A binder must repay the cost of stripping water from its target, and the site considered here offered mixed chemistry for doing so: hydrophobic side chains, charged groups and loop backbone lay close together. The target was a DUF4369 domain-containing protein from Bacteroidota, possibly a single domain of it, and the binder was a nanobody. All structures were predicted, and each effect was computed from the modelled interface rather than measured.

Target sequence: MQKTNIYKSSKTLRFITIIFSVFQFSFSYSQVYDGQIISKSNDTTTVKILIKGDMIFKNNKILSLQKKVTVLTNTTEKDYFPKDLKSFKIRMNDKVKVYDNVNDLEFAERMYANKLKLYYKLVWQETKISPYFIIFRVFMVLKPNGEIKNIIPNGLSRLITQDEMLAKFTDCKISLDKIKNDEMKIRNEEKLVEFIADYEKNCFE

Starting nanobody: QLQLVESGGGLVQAGGSMRLSCAASRNFRIFQAGWHRQAPGKQRELVAKIENGKLEYADSVKGRFTISRDNTKNTVYLQMNSLKVEDTAVYYCAAVVGEDYDEYWGQGTQVTVSS

Here is the predicted structure of the unmutated complex.
């Protein structure tokens, strides 16, 4: 166990108080979270999850968790990839987030899970003009037959435009008519979940 | 293995200019990048960063320093103009790369500004 040394600033030392007094410079930039990993055989293990980094770059934690989860044991770090787990849970700011393995390709944050599954993920895109990278949100609907439908939050005043919803849900007239008639407006993530539940109810019995 | 390597530091007179470079080993794709510095006896502080399409500078360097990036060389630069003695510090490159989205830090390069 490493002890806090003179390399740490006094602010960093005070912020990291007693639990993490052992970090080197790089240790003050790593965060440990309570969590669980769930194996493909549904075995649940309580773990400590390590995310290497700090608050310098927003959203890198989400991108990292979508690729792998690092479990800290007494003596070792071990990476788990989507092919290794069914899901994992992580406690951040007193809220538990659940990440599911999606097709052994990525972890994605679960927003809704019944017959249909709704996931949230971040995607990056290189641009040809400075700045050279943007990160944007994608909502991913996983159907029981394995088909994936991606929804891009493209609204100015609402999360998702009516046109985007109309383009993506042509296979369910009942639920689509609620979008057409402006009975449902996808203003935020909560309203998206409500729509997905309605879509499931009406068109995925 | 992923490595970040700084270069370009050294001694410069006040009022002068210097350019720091930071490169990732191989063709690792740098998504977020920034420069921090630590002067003797002080805490490490942000100098400049590129994050999610936005540029950010510390107030003390605005108008004098420019962060930029060359995608073809996968290299991040800090152009430092009108240098002051108080800019003397070890300068660290930090970056997030696509291979694991972890933050990496370089070992630092000394910049010394003499009066």
């Amino acid at each position: 166990m490493q002890k806090t040394n003179i390399y740490k600033s006094s602010k960093t030392l005070r912020f990291i108080t007693i639990i993490f007094s052992v970090f080197q410079f790089s240790f003050s930039y790593s965060q440990v979270y309570d969590g669980q990993i769930i194996s493909k055989s549904n075995d649940t293990t309580t773990v400590k999850i390590l995310i290497k980094g700090d608050m310098i770059f927003k959203n890198n934690k989400i991108l990292s968790l979508q690729k792998k989860v690092t479990v800290l044991t007494n003596t070792t770090e071990k990476d788990y990839f989507p092919k290794d787990l069914k899901s994992f849970k992580i406690r951040m700011n007193d809220k538990v987030k659940v990440y599911d393995n999606v097709n052994d390709l990525e972890f994605a944050e679960r927003m809704y899970a019944n017959k249909l599954k709704l996931y949230y993920k971040l995607v990056w895109q290189e641009t040809k003009i400075s700045p050279y990278f943007i990160i944007f949100r994608v909502f991913m609907v996983l159907k029981p037959n394995g088909e994936i439908k991606n929804i891009i939050p493209n609204g100015l005043s609402r999360l998702i435009t009516q046109d985007e919803m109309l383009a993506k849900f042509t296979d369910c007239k009942i639920s689509l008519d609620k979008i057409k008639n402006d009975e449902m407006k996808i203003r935020n993530e909560e309203k998206l979940v409500e729509f997905i539940a309605d879509y499931e109810k009406n068109c995925f019995e | 293995q992923l490595q970040l390597v700084e270069s370009g530091g050294g001694l410069v007179q006040a009022g002068g200019s210097m350019r720091l470079s930071c490169a990732a080993s191989r063709n690792f794709r740098i998504f977020q990048a920034g420069w921090h510095r630590q002067a003797p006896g002080k805490q490490r502080e942000l100098v400049a960063k590129i994050e999610n399409g936005k540029l950010e500078y510390a107030d003390s360097v605005k108008g004098r320093f420019t962060i930029s990036r060359d995608n073809t060389k996968n290299t991040v630069y800090l152009q430092m103009n009108s240098l002051k003695v108080e800019d003397t510090a070890v300068y660290y490159c930090a970056a997030v790369v696509g291979e694991d989205y972890d933050e990496y830090w370089g070992q630092g390069t000394q910049v010394t500004v003499s009066s």

Residues were numbered sequentially along each chain, not by an antibody scheme. Each variant was made from, and compared with, the best design so far, termed the reference.

## Variant 1: Tyr101Ile

Tyr101 in CDR3 became isoleucine. Its contacts were unknown because the starting nanobody could not be placed reliably on the target. The variant ranked worse, and its equally uncertain placement offered no explanation.

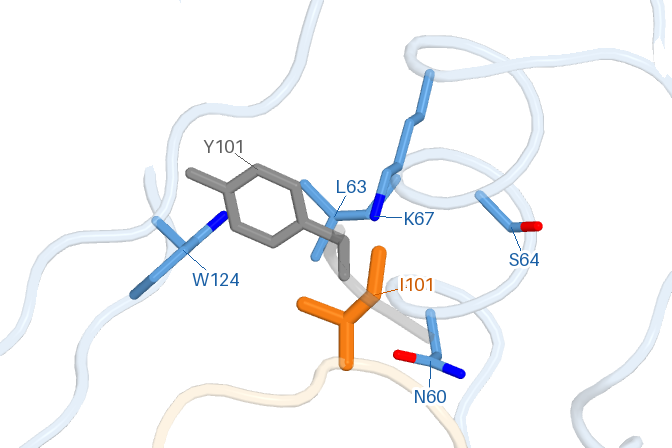
Tyr101Ile, with the old side chain gray, the new one orange, and target Asn60, Leu63, Ser64, Lys67 and Trp124 blue. Only one of the repeated predictions is pictured each time, with dashes for its possible hydrogen bonds; only those that persist from model to model count as bonds in the text.

## Variant 2: Asp102Lys

This change reversed the charge of CDR3 Asp102, whose partners were also undefined. The predicted effect was negative. Without a dependable pose, no particular repulsion could be blamed.

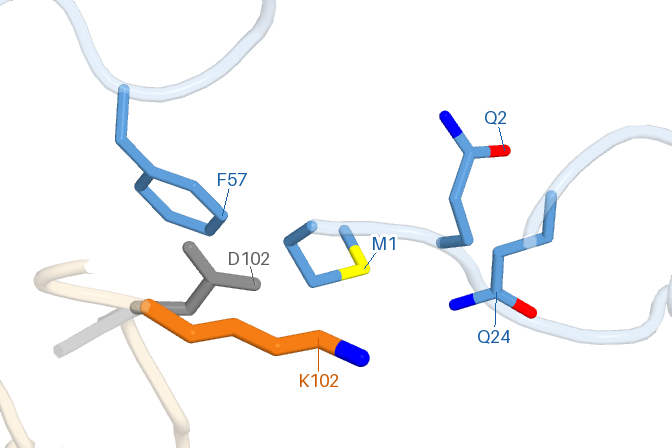
Asp102Lys with target Met1, Gln2, Gln24 and Phe57, the old binder superimposed on the new pose.

## Variant 3: Arg29Ile and Lys49Tyr

Two positive residues with unassigned contacts, Arg29 in CDR1 and Lys49 in CDR2, gave way to uncharged ones. The pair ranked worse, and the binding geometry remained unresolved.

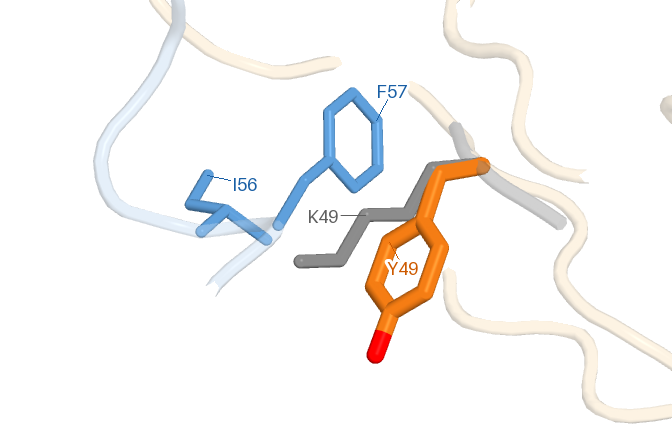
Lys49Tyr with target Ile56 and Phe57, the old binder superimposed on the new pose.

## Variant 4: Tyr101Phe and Glu103Ile

These changes removed a hydroxyl and a carboxylate from CDR3, where contacts were still unknown. Together they were expected to hurt. No trustworthy structure emerged to apportion the loss.

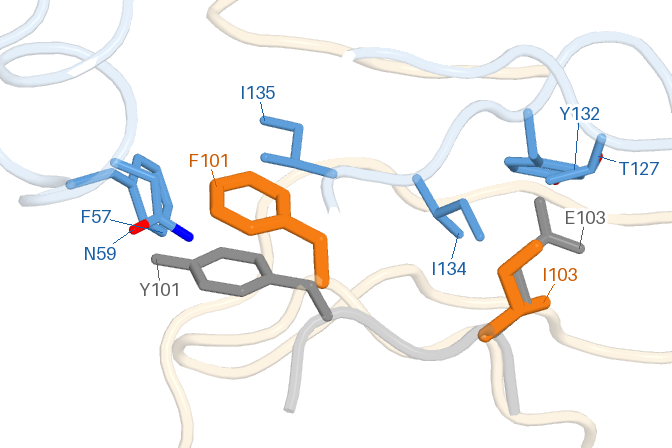
Tyr101Phe and Glu103Ile with target Phe57, Asn59, Tyr132 and Ile135, the old binder superimposed on the new pose.

## Variant 5: Gly98Leu

Leucine replaced Gly98, a CDR3 residue with no side chain or established contacts. The variant ranked far better and became the reference. The complex now had a credible pose, with Leu98 against target Trp124 and Phe133. Covering these aromatic faces probably supplied a hydrophobic anchor, and losing glycine may also have stiffened the loop.

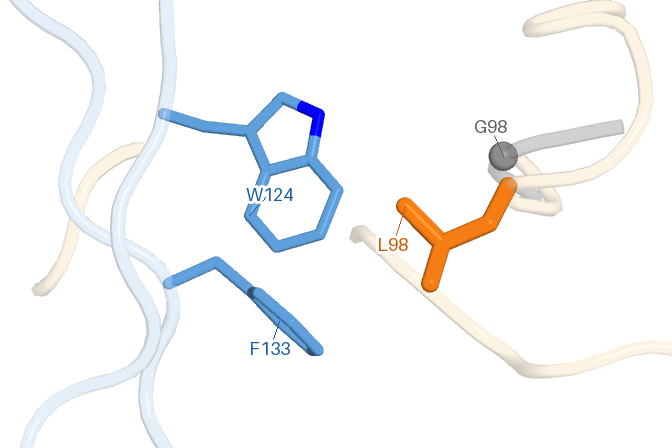
Gly98Leu with target Trp124 and Phe133.

## Variant 6: Phe31Ser

Phe31 in CDR1, which lay against target Leu63, Trp124, Phe133 and Ile135, became serine. The predicted effect was strongly negative, and the pose became uncertain. A small polar side chain presumably could not cover this broad hydrophobic patch.

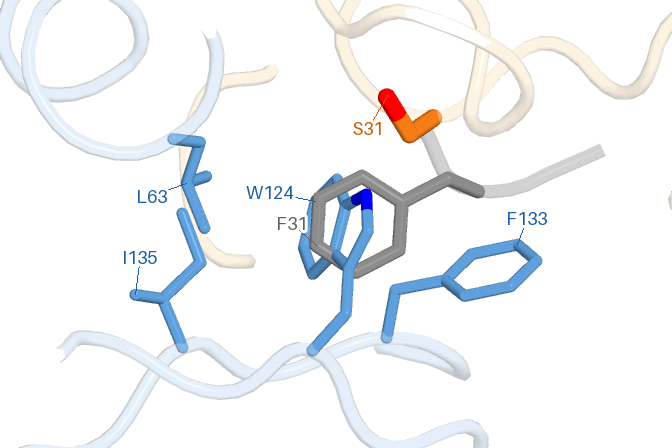
Phe31Ser with target Leu63, Trp124, Phe133 and Ile135.

## Variant 7: Asn52Ser and Glu103Leu

Serine replaced CDR2 Asn52, which touched target Ile135 and hydrogen-bonded to its backbone. Leucine replaced CDR3 Glu103, which contacted target Gly53, Ile56 and Phe57 and hydrogen-bonded to the backbone of Asp54, Met55 and Ile56. The variant ranked far worse and could not be placed reliably. Leucine's inability to accept those hydrogen bonds was a plausible cause, although this pair did not isolate it.

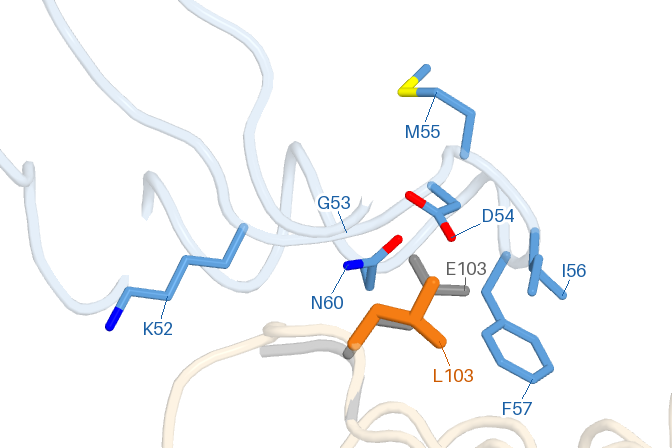
Glu103Leu with target Lys52 through Phe57 and Asn60, the variant superimposed on the earlier pose.

## Variant 8: Gly34Leu

Gly34 in CDR1, which only grazed target Phe57, became leucine. This was expected to hurt greatly, and no dependable pose remained. The position probably lacked room for so large a side chain.

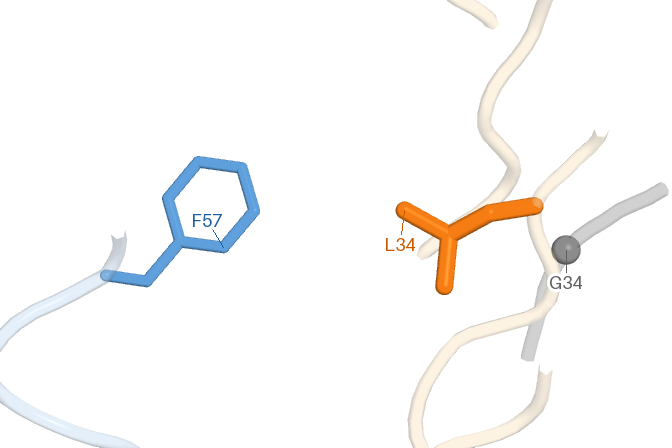
Gly34Leu with target Phe57.

## Variant 9: Leu98Ile and Tyr101Leu

Isoleucine replaced Leu98, which rested on target Trp124 and Phe133. Leucine replaced Tyr101, which contacted target Leu63, Ser64 and Lys67 and hydrogen-bonded to Trp124 and, through its backbone, Asn60. The predicted effect was large and negative, leaving the geometry undefined. Branching nearer the backbone at 98, loss of the ring at 101, or both may have spoiled the fit.

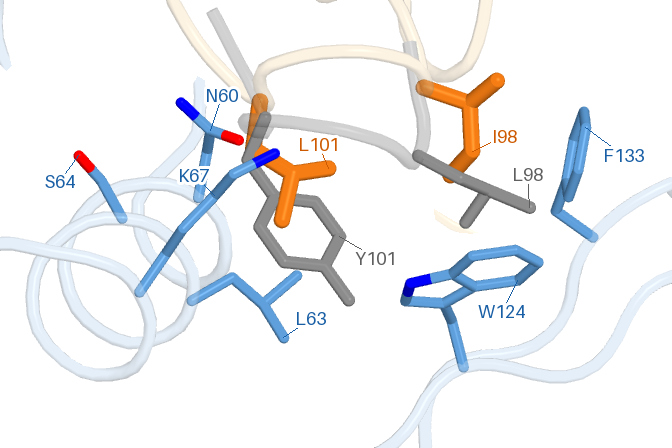
Leu98Ile and Tyr101Leu with target Asn60, Leu63, Ser64, Lys67, Trp124 and Phe133.

## Variant 10: Tyr101Ile

Tyr101, spanning the target's helical residues and Trp124, again became isoleucine, now with Leu98 present. The variant ranked worse. Ile101 touched target Leu63 and Ser64 but lost Asn60, Lys67 and Trp124. Hydrogen bonds from binder Asn71 and Glu99 to target Glu126 and Lys67, respectively, also vanished. Isoleucine apparently lacked the ring's reach.

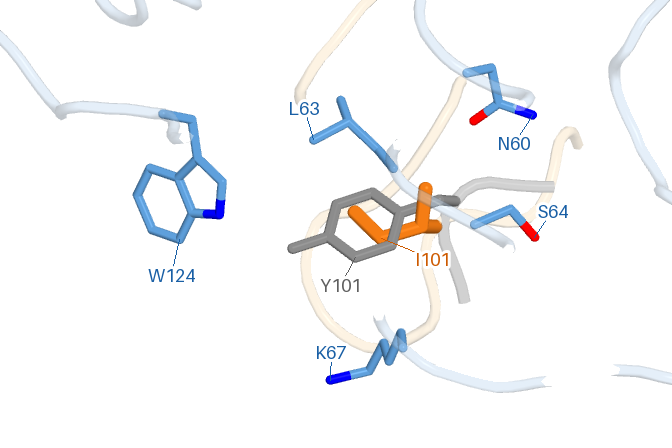
Tyr101Ile with target Asn60, Leu63, Ser64, Lys67 and Trp124.

## Variant 11: Asn52Trp and Gly53Met

Two CDR2 residues were enlarged: Asn52, bonded to the backbone of target Ile135, and Gly53, in marginal contact with target Phe133. The predicted effect was negative. Trp52 met target Phe133 and Ile135, and Met53 reached Pro131 and Tyr132, but the bond to Ile135 disappeared. Binder Gln32 gained a hydrogen bond to target Asn60, while binder Glu51 and Val96 lost contacts with Asn59 and Asn60. The added packing seemingly failed to repay these losses.

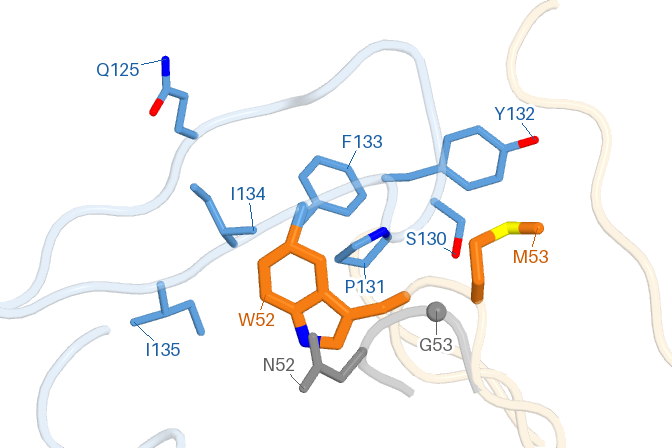
Asn52Trp and Gly53Met with target Ser130 through Ile135, the old binder superimposed on the new pose.

## Variant 12: Phe31Leu and Asn52Ser

Phe31 on the hydrophobic patch and Asn52 beside target Ile135 were both made smaller. The ranking was essentially unchanged, and the reference was retained. Leu31 kept only target Trp124 and Phe133, while Ser52 preserved the hydrogen bond to Ile135. Among other shifts, binder Gln32 reached target Phe133, and binder Lys73 replaced Arg29 in a salt bridge with target Glu126, perhaps offsetting lost packing. Serine's tolerance here pointed to Glu103Leu as the likelier cause of the loss in variant 7.

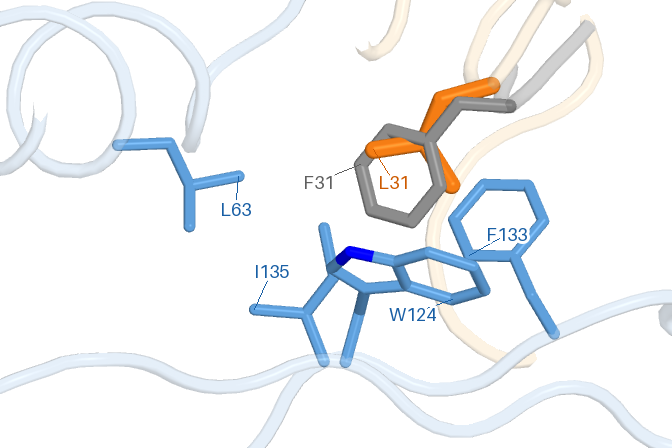
Phe31Leu with target Leu63, Trp124, Phe133 and Ile135.

## Variant 13: Gly34Ala and Tyr101Phe

Gly34, at the edge of target Phe57, gained a methyl group, and Tyr101, hydrogen-bonded to target Trp124, lost its hydroxyl. The pair was expected to help, and both changes entered the reference. Ala34 packed against Phe57, apparently fitting where leucine had not. Phe101 retained the helix contacts and exchanged the bond to Trp124 for nonpolar packing. Neither change could be credited alone.

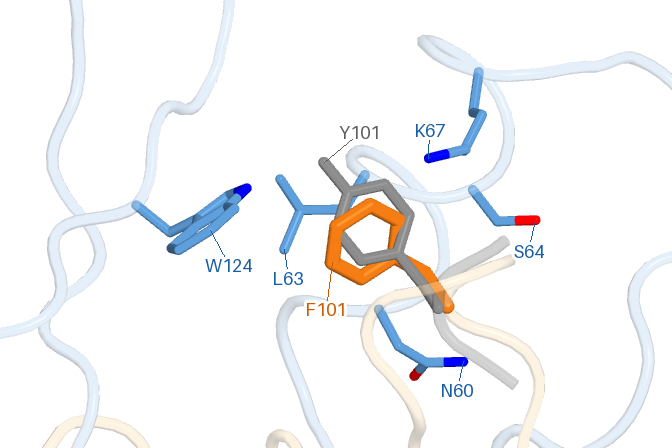
Tyr101Phe with target Asn60, Leu63, Ser64, Lys67 and Trp124.

## Variant 14: Ile50Tyr

Ile50 in CDR2, which touched target Tyr132, became tyrosine. The variant ranked better and was carried forward. Tyr50 covered target Pro131 as well as Tyr132, and the backbone of binder Arg69 gained a hydrogen bond to Tyr132. The salt bridge to target Glu126 passed from binder Arg29 to Lys73. Aromatic rings pack well against proline, which may explain part of the gain.

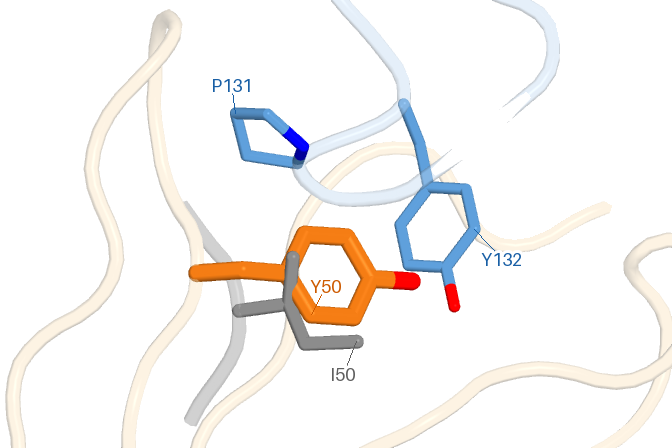
Ile50Tyr with target Pro131 and Tyr132.

## Variant 15: Phe31Leu

Phe31, still against target Leu63, Trp124, Phe133 and Ile135, became leucine as a single change. The predicted effect was negative. Leu31 retained only Phe133 and Ile135, while binder Tyr50 and Leu55 lost target Pro131, and binder Arg69 lost its bond to Tyr132. As in variant 12, leucine covered only part of the patch, so its cost seemed to depend on the surrounding residues.

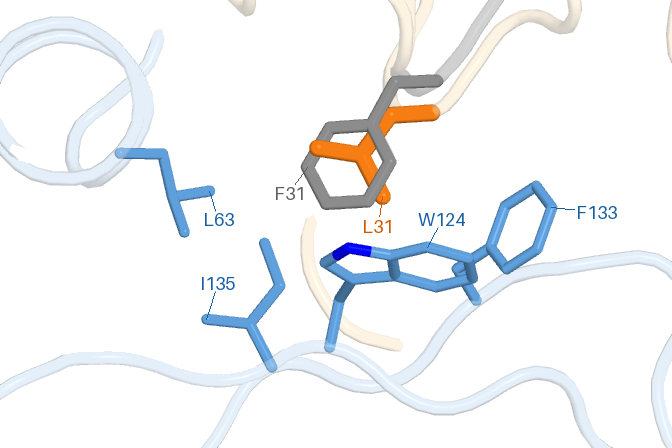
Phe31Leu with target Leu63, Trp124, Phe133 and Ile135.

## Variant 16: Ala95Asp

Aspartate replaced Ala95, a CDR3 residue lightly brushing target Phe57. The variant ranked far worse and had no reliable placement. Burying a larger, charged group near an aromatic surface was probably costly.

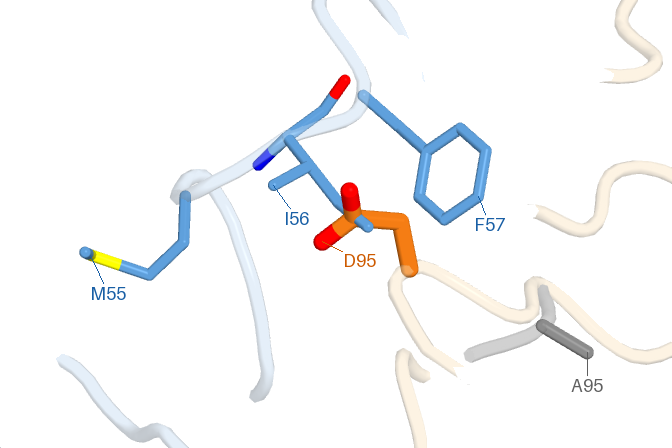
Ala95Asp with target Met55, Ile56 and Phe57, the variant superimposed on the earlier pose.

## The preferred interface

Variant 14 was the best overall. It carried Gly34Ala, Ile50Tyr, Gly98Leu and Tyr101Phe and ranked far better than the start, although its interface was predicted with only moderate confidence.

Final nanobody: QLQLVESGGGLVQAGGSMRLSCAASRNFRIFQAAWHRQAPGKQRELVAKYENGKLEYADSVKGRFTISRDNTKNTVYLQMNSLKVEDTAVYYCAAVVLEDFDEYWGQGTQVTVSS

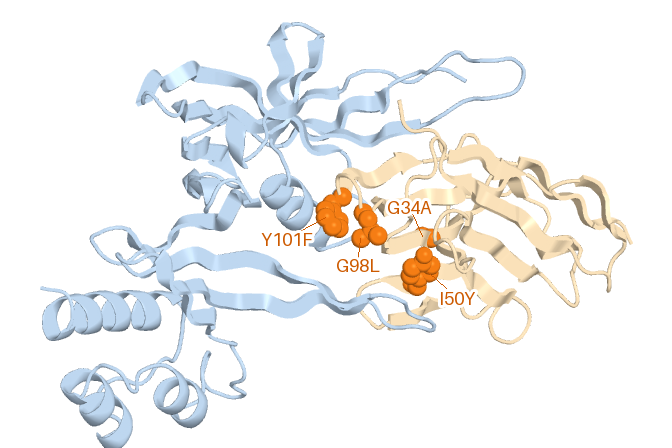
The final complex, with the target pale blue, the binder pale orange and side chains differing from the start as orange spheres.

The predictions favored hydrophobic cover for target Trp124 and Phe133, supplied by binder Leu98 and Phe31. They also favored aromatic rings at binder position 101, spanning the target helix and Trp124, and at position 50, against target Pro131 and Tyr132. Beside target Phe57, small nonpolar residues such as alanine suited binder positions 34 and 95. Target backbone appeared to need polar partners, provided by binder Glu103 and a compact hydrogen-bonding residue at 52. The changes to avoid were a small polar residue at 31, bulk at 34, negative charge at 95, an aliphatic residue at 101, and joint enlargement of 52 and 53.